# Designing a minibinder for a DinB superfamily protein

The target is a DinB superfamily protein from Bacteroidota.

Target sequence: MENYLAELYERDLLRLKDEIKSFKDDYNIWRKNDGISNSAGTLVLHLTGNLNFCIGTKIGGTGYVRNREQEFSATDVPRLELIAGIENLIEVVKTSLKDLSQQRLEEIYPLEMYGQKSTAYYLTLFLAHLNYHLGQINYLRRILEG

Starting binder sequence: GEEEEEEEALAFFEEFFPPEELSKLRKMTAEEFEEFAREMIRSSPDPELAVELLELLIIVLAGRFTDEEMEQFLEIVERARQQ

Modelled complex:
């Protein structure tokens, strides 16, 4: 389980980086389209804030302090900064999950969110959340750039 | 009551859904939620993960929909798992 989750996180975070790199026009990273309420740039900031906190701080002990309001209010962050944030997050997740034992995965996750659930449960949920927004970002890129 | 329980459950999702998306979820009819579920699975790079998030959302919204509507949502989930 622990190696499997880390591999899936790395896979999807690399996909997220590739989606941002694949935009032809930096302007489109910050555009919206009908059906998706936020730009690709905003979704990247949201995902990096969420995972840096929920995995980095709560599992890895990194001390990352989340500013959720800024995730949804910031605009026009340069593409290279978005990519650097994703690259840093890949290392944070890799380090935080590297040596998680099966016992730790079965223990109650150290933040009460939706009830008292195992760390494995919440890691699956955060991965599903990453996957959800990754789909939205891919759709935005294809619609905006054809 | 039940409306207050639904609102509290949806507030949990504030960590996952952008505010505008959460607002739409609070107002969806069963038909709109069914379409939302299909789009979540179809657009997903990994449908098995989409199913995990969708199942949690169905559970959170259980008080909002009839048993028959809930069975329809769960059928969408089951079909996606057979892929």
């Amino acid at each position: 389980m622990e190696n499997y989750l880390a591999e899936l996180y790395e896979r999807d975070l690399l996909r997220l980086k590739d989606e941002i790199k694949s935009f032809k026009d930096d302007y489109n990273i910050w555009r919206k389209n009908d059906g998706i309420s936020n730009s690709a740039g905003t979704l990247v900031l949201h995902l990096t804030g969420n995972l840096n906190f929920c995995i980095g701080t709560k599992i890895g002990g990194t001390g990352y302090v989340r500013n959720r309001e800024q995730e949804f209010s910031a605009t026009d962050v340069p593409r290279l900064e978005l990519i650097a944030g994703i690259e840093n997050l890949i290392e944070v997740v890799k380090t935080s999950l590297k040596d998680l034992s099966q016992q730790r995965l079965e223990e109650i996750y150290p933040l009460e969110m939706y009830g008292q659930k195992s760390t494995a449960y919440y890691l699956t949920l955060f991965l599903a959340h990453l996957n959800y927004h990754l789909g939205q970002i891919n759709y935005l890129r294809r619609i905006l750039e054809g | 009551g039940e409306e207050e329980e639904e609102e509290e459950a949806l507030a949990f999702f504030e960590e996952f859904f952008p505010p505008e998306e959460l607002s739409k979820l609070r107002k969806m009819t069963a038909e709109e939620f069914e379409e939302f579920a299909r789009e979540m699975i179809r657009s997903s790079p990994d449908p098995e993960l989409a199913v995990e998030l969708l199942e949690l959302l169905i559970i959170v919204l259980a008080g909002r929909f009839t048993d028959e509507e809930m069975e329809q949502f769960l059928e969408i989930v089951e079909r996606a798992r057979q892929q």

All structures and effects described here are computed predictions of the binding interface, not measurements.

## Helix 1 and the loops

If we make M40L+D46Q+V77L in the binder, do we lose affinity?

Prediction: Yes, affinity falls sharply. In the starting design, our first parent, Met40 in helix 3 rests on target Tyr132, loop residue Asp46 forms a salt bridge with target Arg11, and Val77 in helix 5 has no lasting target contact. The mutant cannot be placed reliably on the target, and the three effects cannot be separated.

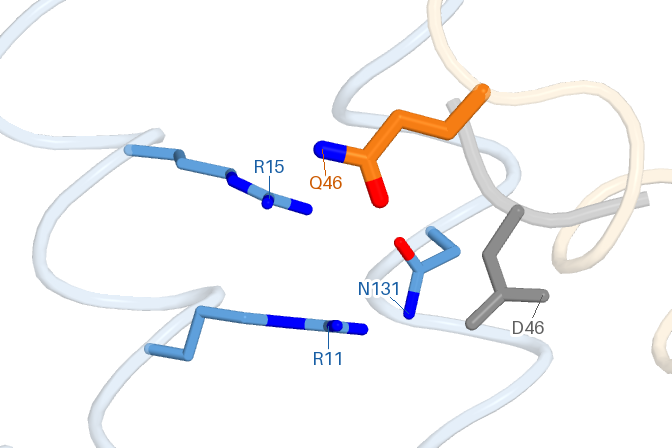
D46Q near target Arg11, Arg15 and Asn131, with the old side chain gray, the new one orange and target residues blue. Only one of the repeated predictions is pictured each time, with dashes for its possible hydrogen bonds; the description keeps to bonds found in a majority of the models.

In which direction does F16M+K27G shift affinity?

Prediction: Upward; affinity likely rises, and this mutant becomes the parent. At the end of helix 1, Met16 keeps the backbone hydrogen bonds to target His46 and His129, though not His133. It still touches target Phe126, trading Met113 and Leu125 for Asn50. Flexible methionine may fit here better than a rigid ring. Position 27 in helix 2 makes no persistent target contact either way, but its mutation may contribute.

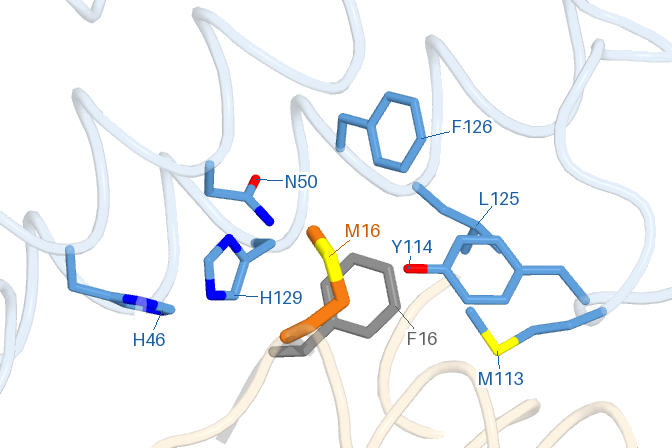
F16M among target His46, Asn50, Phe126 and His129.

So if I introduce F17Y+F36L+S43K, does binding go down?

Prediction: Yes, it drops steeply, and no dependable complex emerges. The parent's Phe17, in the loop after helix 1, lies against target His129 and Tyr132. In helix 3, Phe36 also meets Tyr132, and Ser43 grazes target Gly135. An added hydroxyl, a lost ring or a long charged side chain could each disturb this fit.

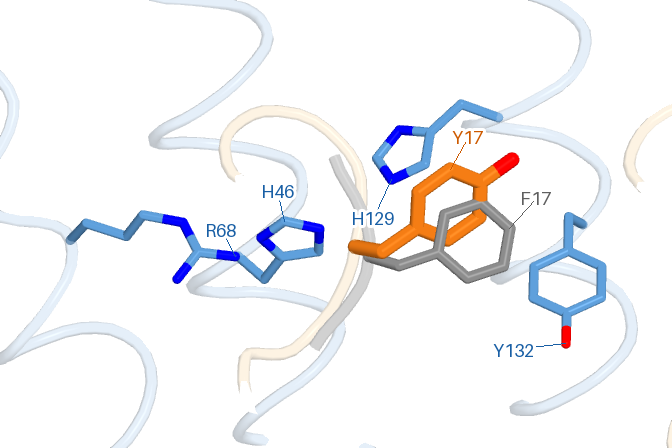
F17Y near target Arg68, His129 and Tyr132.

Does D46Q alone leave affinity intact?

Prediction: No, affinity drops. Gln46 keeps the backbone hydrogen bond to target Asn131 and hydrogen-bonds to target Arg11 and Asp12, but the salt bridge to Arg11 is gone. In this parent, neutral hydrogen bonds seem not to replace the charge pair.

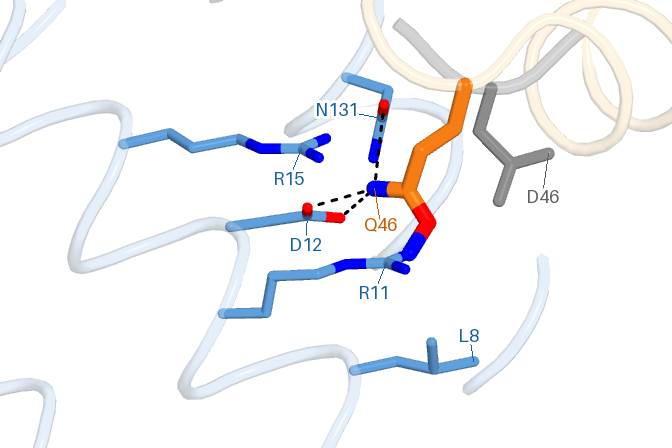
D46Q beside target Arg11, Asp12 and Asn131.

If we make E15Q+P45Y, do we lose affinity?

Prediction: Yes, affinity falls. In helix 1, Gln15 keeps the backbone hydrogen bond to target Arg68 but gives up glutamate's salt bridge with Arg66. Loop residue Tyr45 still touches target Leu134, leaves Asn131 and reaches Arg15 and Glu19. The lost charge or the loss of proline's rigidity may outweigh these additions.

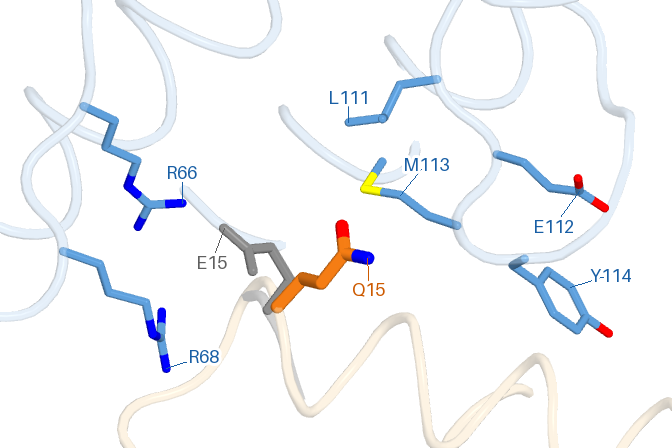
E15Q near target Arg66, Arg68 and Met113.

Which way does M16P shift affinity?

Prediction: Downward; affinity likely drops a long way, with no trustworthy binding pose. Proline cannot match methionine's reach toward target Asn50 and Phe126. It also strains helices, and so probably displaces the backbone that hydrogen-bonds to target His46 and His129.

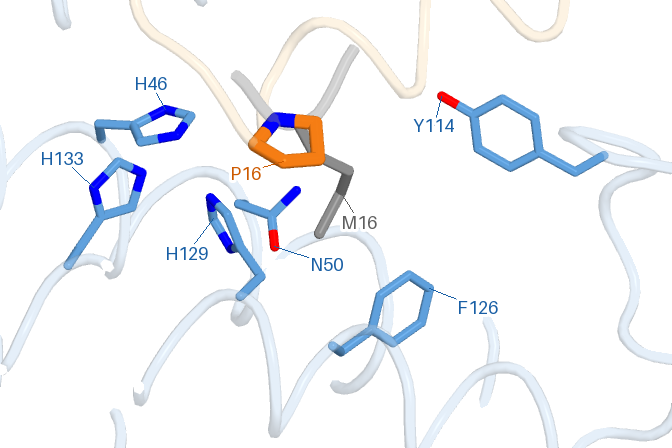
M16P near target His46, Asn50, Phe126 and His129.

## Helix 4 and its partners in helix 1

So if I introduce A11E+L53M+L56M, does binding go down?

Prediction: Yes, it drops. In helix 4, Met53 keeps target Ala128 but trades Tyr132 for His129, while Met56 adds target Tyr114 to its contact with Leu125. In helix 1, Glu11 loses alanine's faint touch on target Met113 and Tyr114. Binder Glu8 and Phe12 lose contacts too, so loosening of helix 1 may be part of the cost.

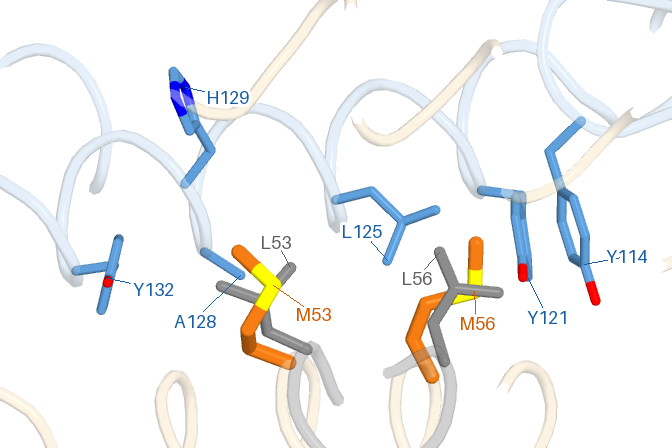
L53M+L56M facing target Tyr114, Leu125, Ala128, His129 and Tyr132.

Does L49I+E52D leave affinity intact?

Prediction: No, affinity drops. Both sit in helix 4. Ile49 retains target Leu127 and Ala128 but loses Asn131, while Asp52 settles against target Thr124, which glutamate only brushed. Isoleucine branches closer to the backbone and may fill this space less well, though the shorter acid could also matter.

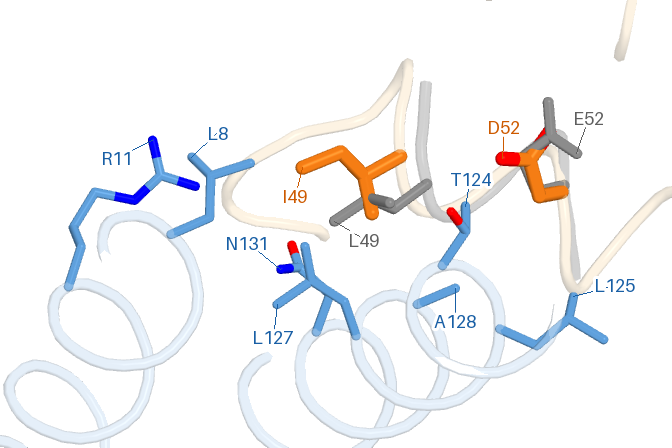
L49I+E52D near target Thr124, Leu127, Ala128 and Asn131.

If we make F12L+L49F, do we lose affinity?

Prediction: Yes, affinity falls sharply, and the model finds no convincing pose. The parent's Phe12 in helix 1 nestles among target Tyr114, Tyr122, Leu125 and Phe126. Leucine may underfill that hydrophobic patch, while a ring at position 49 may crowd target Leu127, Ala128 and Asn131.

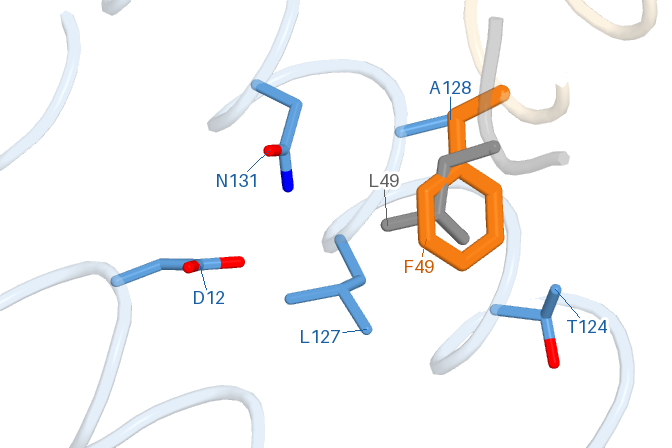
L49F near target Leu127, Ala128 and Asn131.

In which direction does F12D+S44Y+P45N shift affinity?

Prediction: Downward; affinity likely drops greatly, and the binder's placement becomes uncertain. Aspartate would put a charge into the hydrophobic patch that Phe12 occupies. The other mutations alter the loop where Ser44 hydrogen-bonds to target Asn131 and Pro45 leans on Leu134. Either region could be responsible.

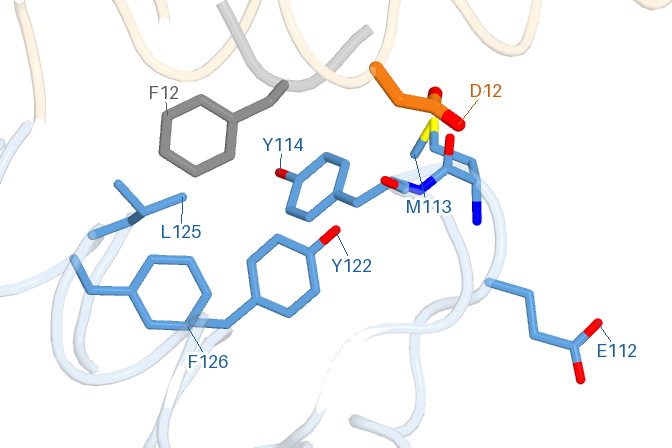
F12D overlaid on the parent's pose, near target Tyr114, Tyr122, Leu125 and Phe126.

## Around the target's tyrosines, histidines and arginines

So if I introduce F36Y, does binding go down?

Prediction: No, it goes up, and this mutant becomes the parent. Tyr36 in helix 3 keeps the ring contact with target Tyr132 and adds a hydrogen bond to it. With only one mutation, the gain belongs to the added hydroxyl, probably through that bond.

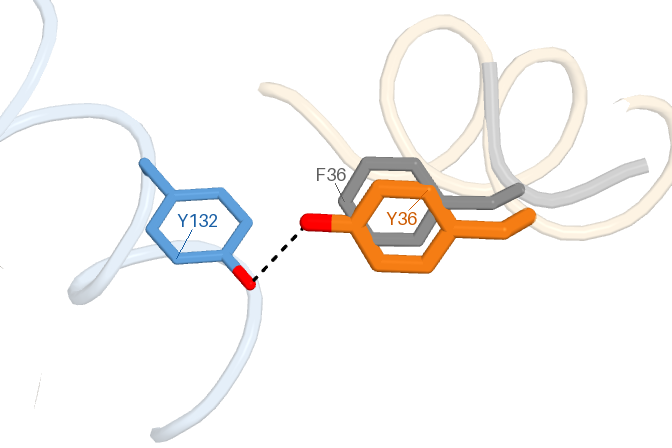
F36Y beside target Tyr132.

Does E15L+M16R+F17K leave affinity intact?

Prediction: No, affinity drops heavily, and no reliable complex forms in the model. Leu15 cannot make the salt bridge with target Arg66. Positive charges replace the hydrophobic Met16 and Phe17, which lie against target Phe126, His129 and Tyr132. They would probably be costly to bury, especially with target Arg68 nearby.

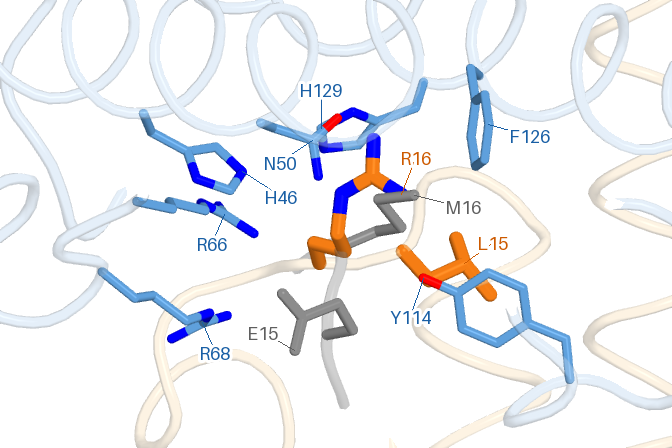
E15L+M16R overlaid on the parent's pose, near target His46, Arg66, Arg68, Phe126 and His129.

If we make D46Q in the parent that carries Tyr36, do we lose affinity?

Prediction: Yes, and this time affinity falls sharply. Asp46's salt bridge to target Arg11 and backbone hydrogen bond to Asn131 give way to glancing contacts with Arg11, Arg15 and Asn131. Glutamine makes none of its earlier hydrogen bonds, which may explain the larger loss.

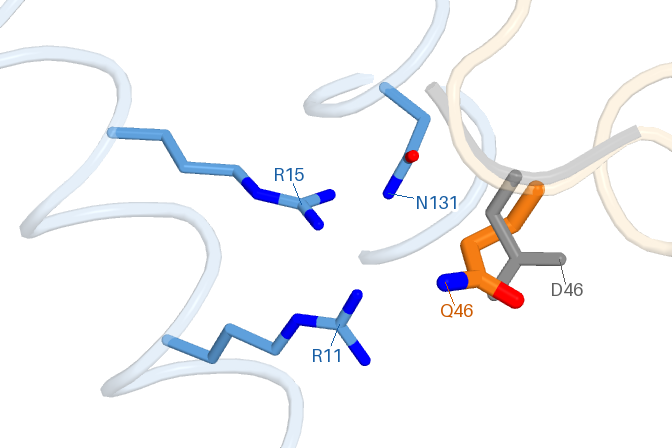
D46Q near target Arg11, Arg15 and Asn131.

Which way does A11G+F12Y+E21Q shift affinity?

Prediction: Downward; affinity likely drops steeply, with no credible pose. Gly11 may destabilize helix 1, and Tyr12 brings a hydroxyl to the hydrophobic patch at target Leu125 and Phe126. In helix 2, Gln21 replaces a glutamate that hydrogen-bonds to target Tyr132 and Gln136. No single cause can be assigned.

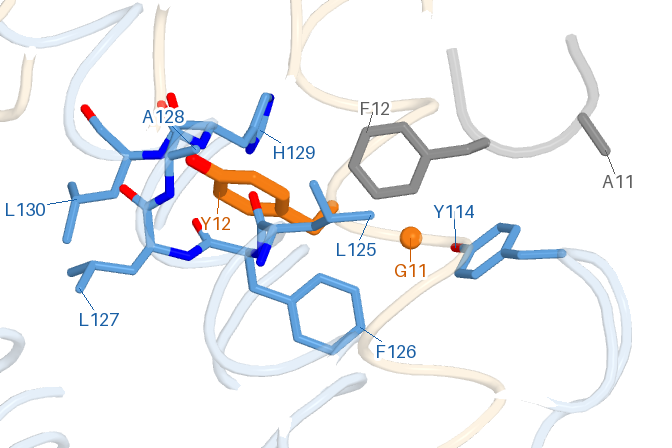
A11G+F12Y overlaid on the parent's pose, near target Tyr114, Leu125 and Phe126.

## The faces of helices 2, 3 and 4

So if I introduce E20S+L53I, does binding go down?

Prediction: No, it goes up, and this mutant becomes the parent. In helix 2, Glu20 only skims target Ser37, whereas the shorter Ser20 hydrogen-bonds to Ser37 and Asn38. Ile53 keeps target Ala128 and Tyr132 and adds His129. Elsewhere, binder Glu8 gains a salt bridge with target Lys117, and Phe12 a backbone hydrogen bond with Met113. Either mutation may drive the gain.

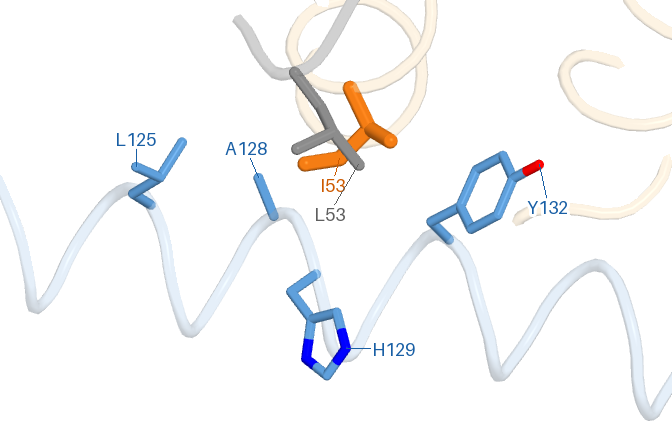
L53I against target Ala128, His129 and Tyr132.

Does E14N+L56W leave affinity intact?

Prediction: No, affinity drops. Asn14 in helix 1 preserves the backbone hydrogen bond to target Arg68, while Trp56 touches target Leu125 in place of Tyr114. The bonds just gained by binder Glu8 and Phe12 disappear. The bulky ring may nudge helix 1 aside, although Asn14 could also be involved.

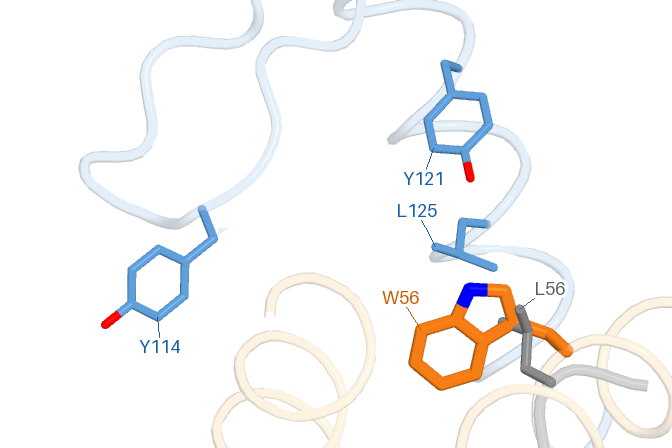
L56W near target Tyr114, Tyr121 and Leu125.

If we make E39L, do we lose affinity?

Prediction: No, affinity is about the same, and the parent stays. Leu39 in helix 3 gives up the salt bridge with target Arg142 but still lies against Tyr139. The bridge may add little, or leucine's hydrophobic contact may compensate.

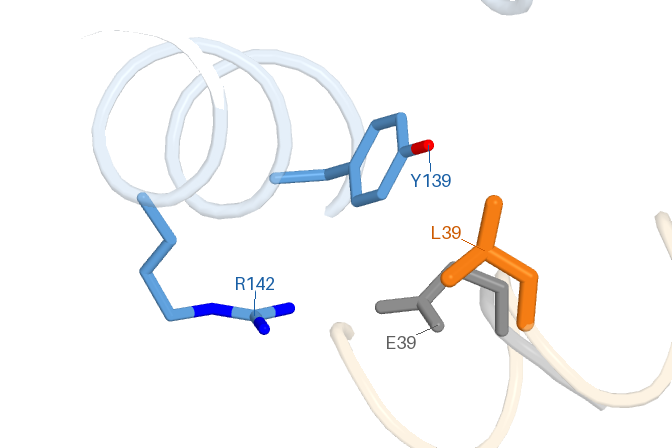
E39L beside target Tyr139 and Arg142.

In which direction does A11K+K24R+D46Q shift affinity?

Prediction: Upward; affinity likely rises, and this mutant becomes the parent. Lys11 reaches the backbone of target Glu112 with a hydrogen bond. In helix 2, Arg24 moves lysine's hydrogen bond from the backbone of target Asp34 to that of Gly35 and spreads over Ile36 and Ser37. Gln46 forfeits salt bridges with target Arg11 and Arg15, but keeps the backbone bond to Asn131 and removes a negative charge near Asp12. Since D46Q alone is unfavorable in earlier parents, the other mutations may offset it, or its cost may depend on context.

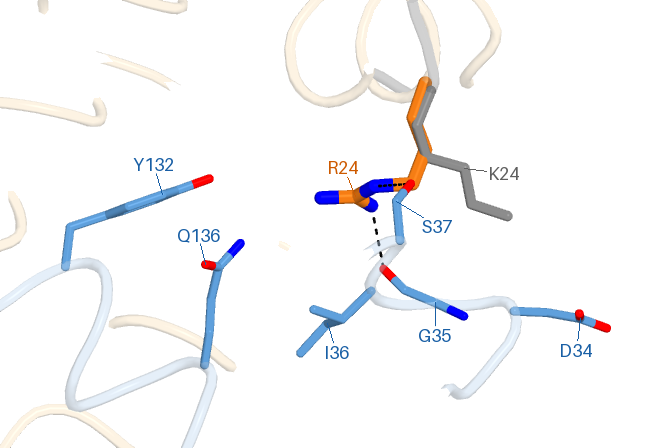
K24R along target Asp34, Gly35, Ile36 and Ser37.

So if I introduce E39L+L56I, does binding go down?

Prediction: No, it holds roughly steady, and the parent stays. Leu39 again keeps target Tyr139 and loses the bridge to Arg142. Ile56 touches target Tyr114 as leucine does, suggesting that a similarly sized hydrophobic side chain is tolerated.

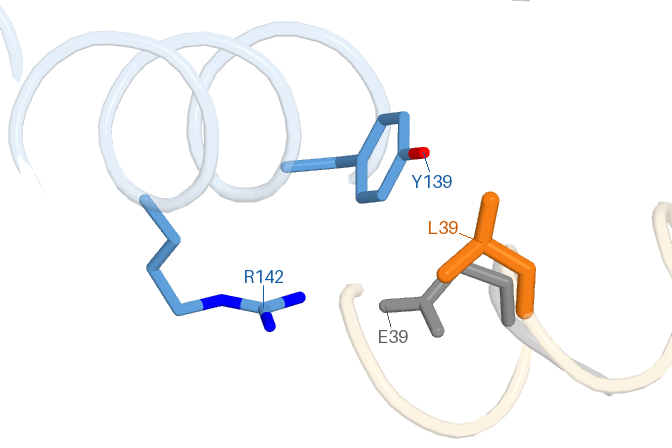
E39L near target Tyr139 and Arg142.

## The whole interface

The best design carries A11K+F16M+E20S+K24R+K27G+F36Y+D46Q+L53I. It is predicted to bind far better than the starting design, with a confidently modelled interface.

Final binder sequence: GEEEEEEEALKFFEEMFPPSELSRLRGMTAEEFEEYAREMIRSSPQPELAVEILELLIIVLAGRFTDEEMEQFLEIVERARQQ

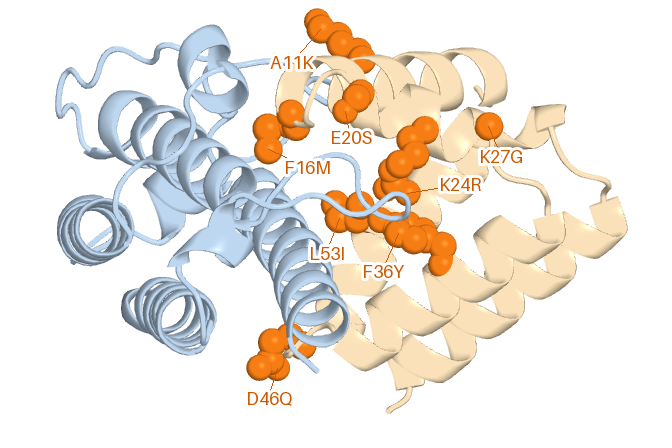
The final complex, with the target pale blue, the binder pale orange and side chains that differ from the start as orange spheres.

The predictions favor a hydrophobic center: binder Phe12 against target Tyr114 and Leu125, Met16 against Phe126 and His129, and Phe17 against His129 and Tyr132. The backbone of binder residues 14 to 17 needs to stay positioned for hydrogen bonds with target Arg68, His46 and His129. Proline at 16 is strongly disfavored, as is every mutant that replaces Phe12 or Phe17, though these all carry other mutations.

On helix 4, the favored side chains are aliphatic and medium-sized: Leu49, Ile53, and leucine or isoleucine at 56. Mutants with rings at 49 or 56 fare worse in the models.

Around this center, the predictions favor polar groups that reach a partner. Tyr36, bonding to target Tyr132, is the clearest case, and Glu21 bonds to the same residue. Lys11 and Arg24 reach the target's backbone and arrive together in a favorable mutant. Ser20 also arrives in one, but its bonds are not among the final design's main contacts. Position 39 accepts glutamate or leucine. At 46, the single mutations favor aspartate facing target Arg11, so avoid removing that charge on its own, even though the best design carries glutamine.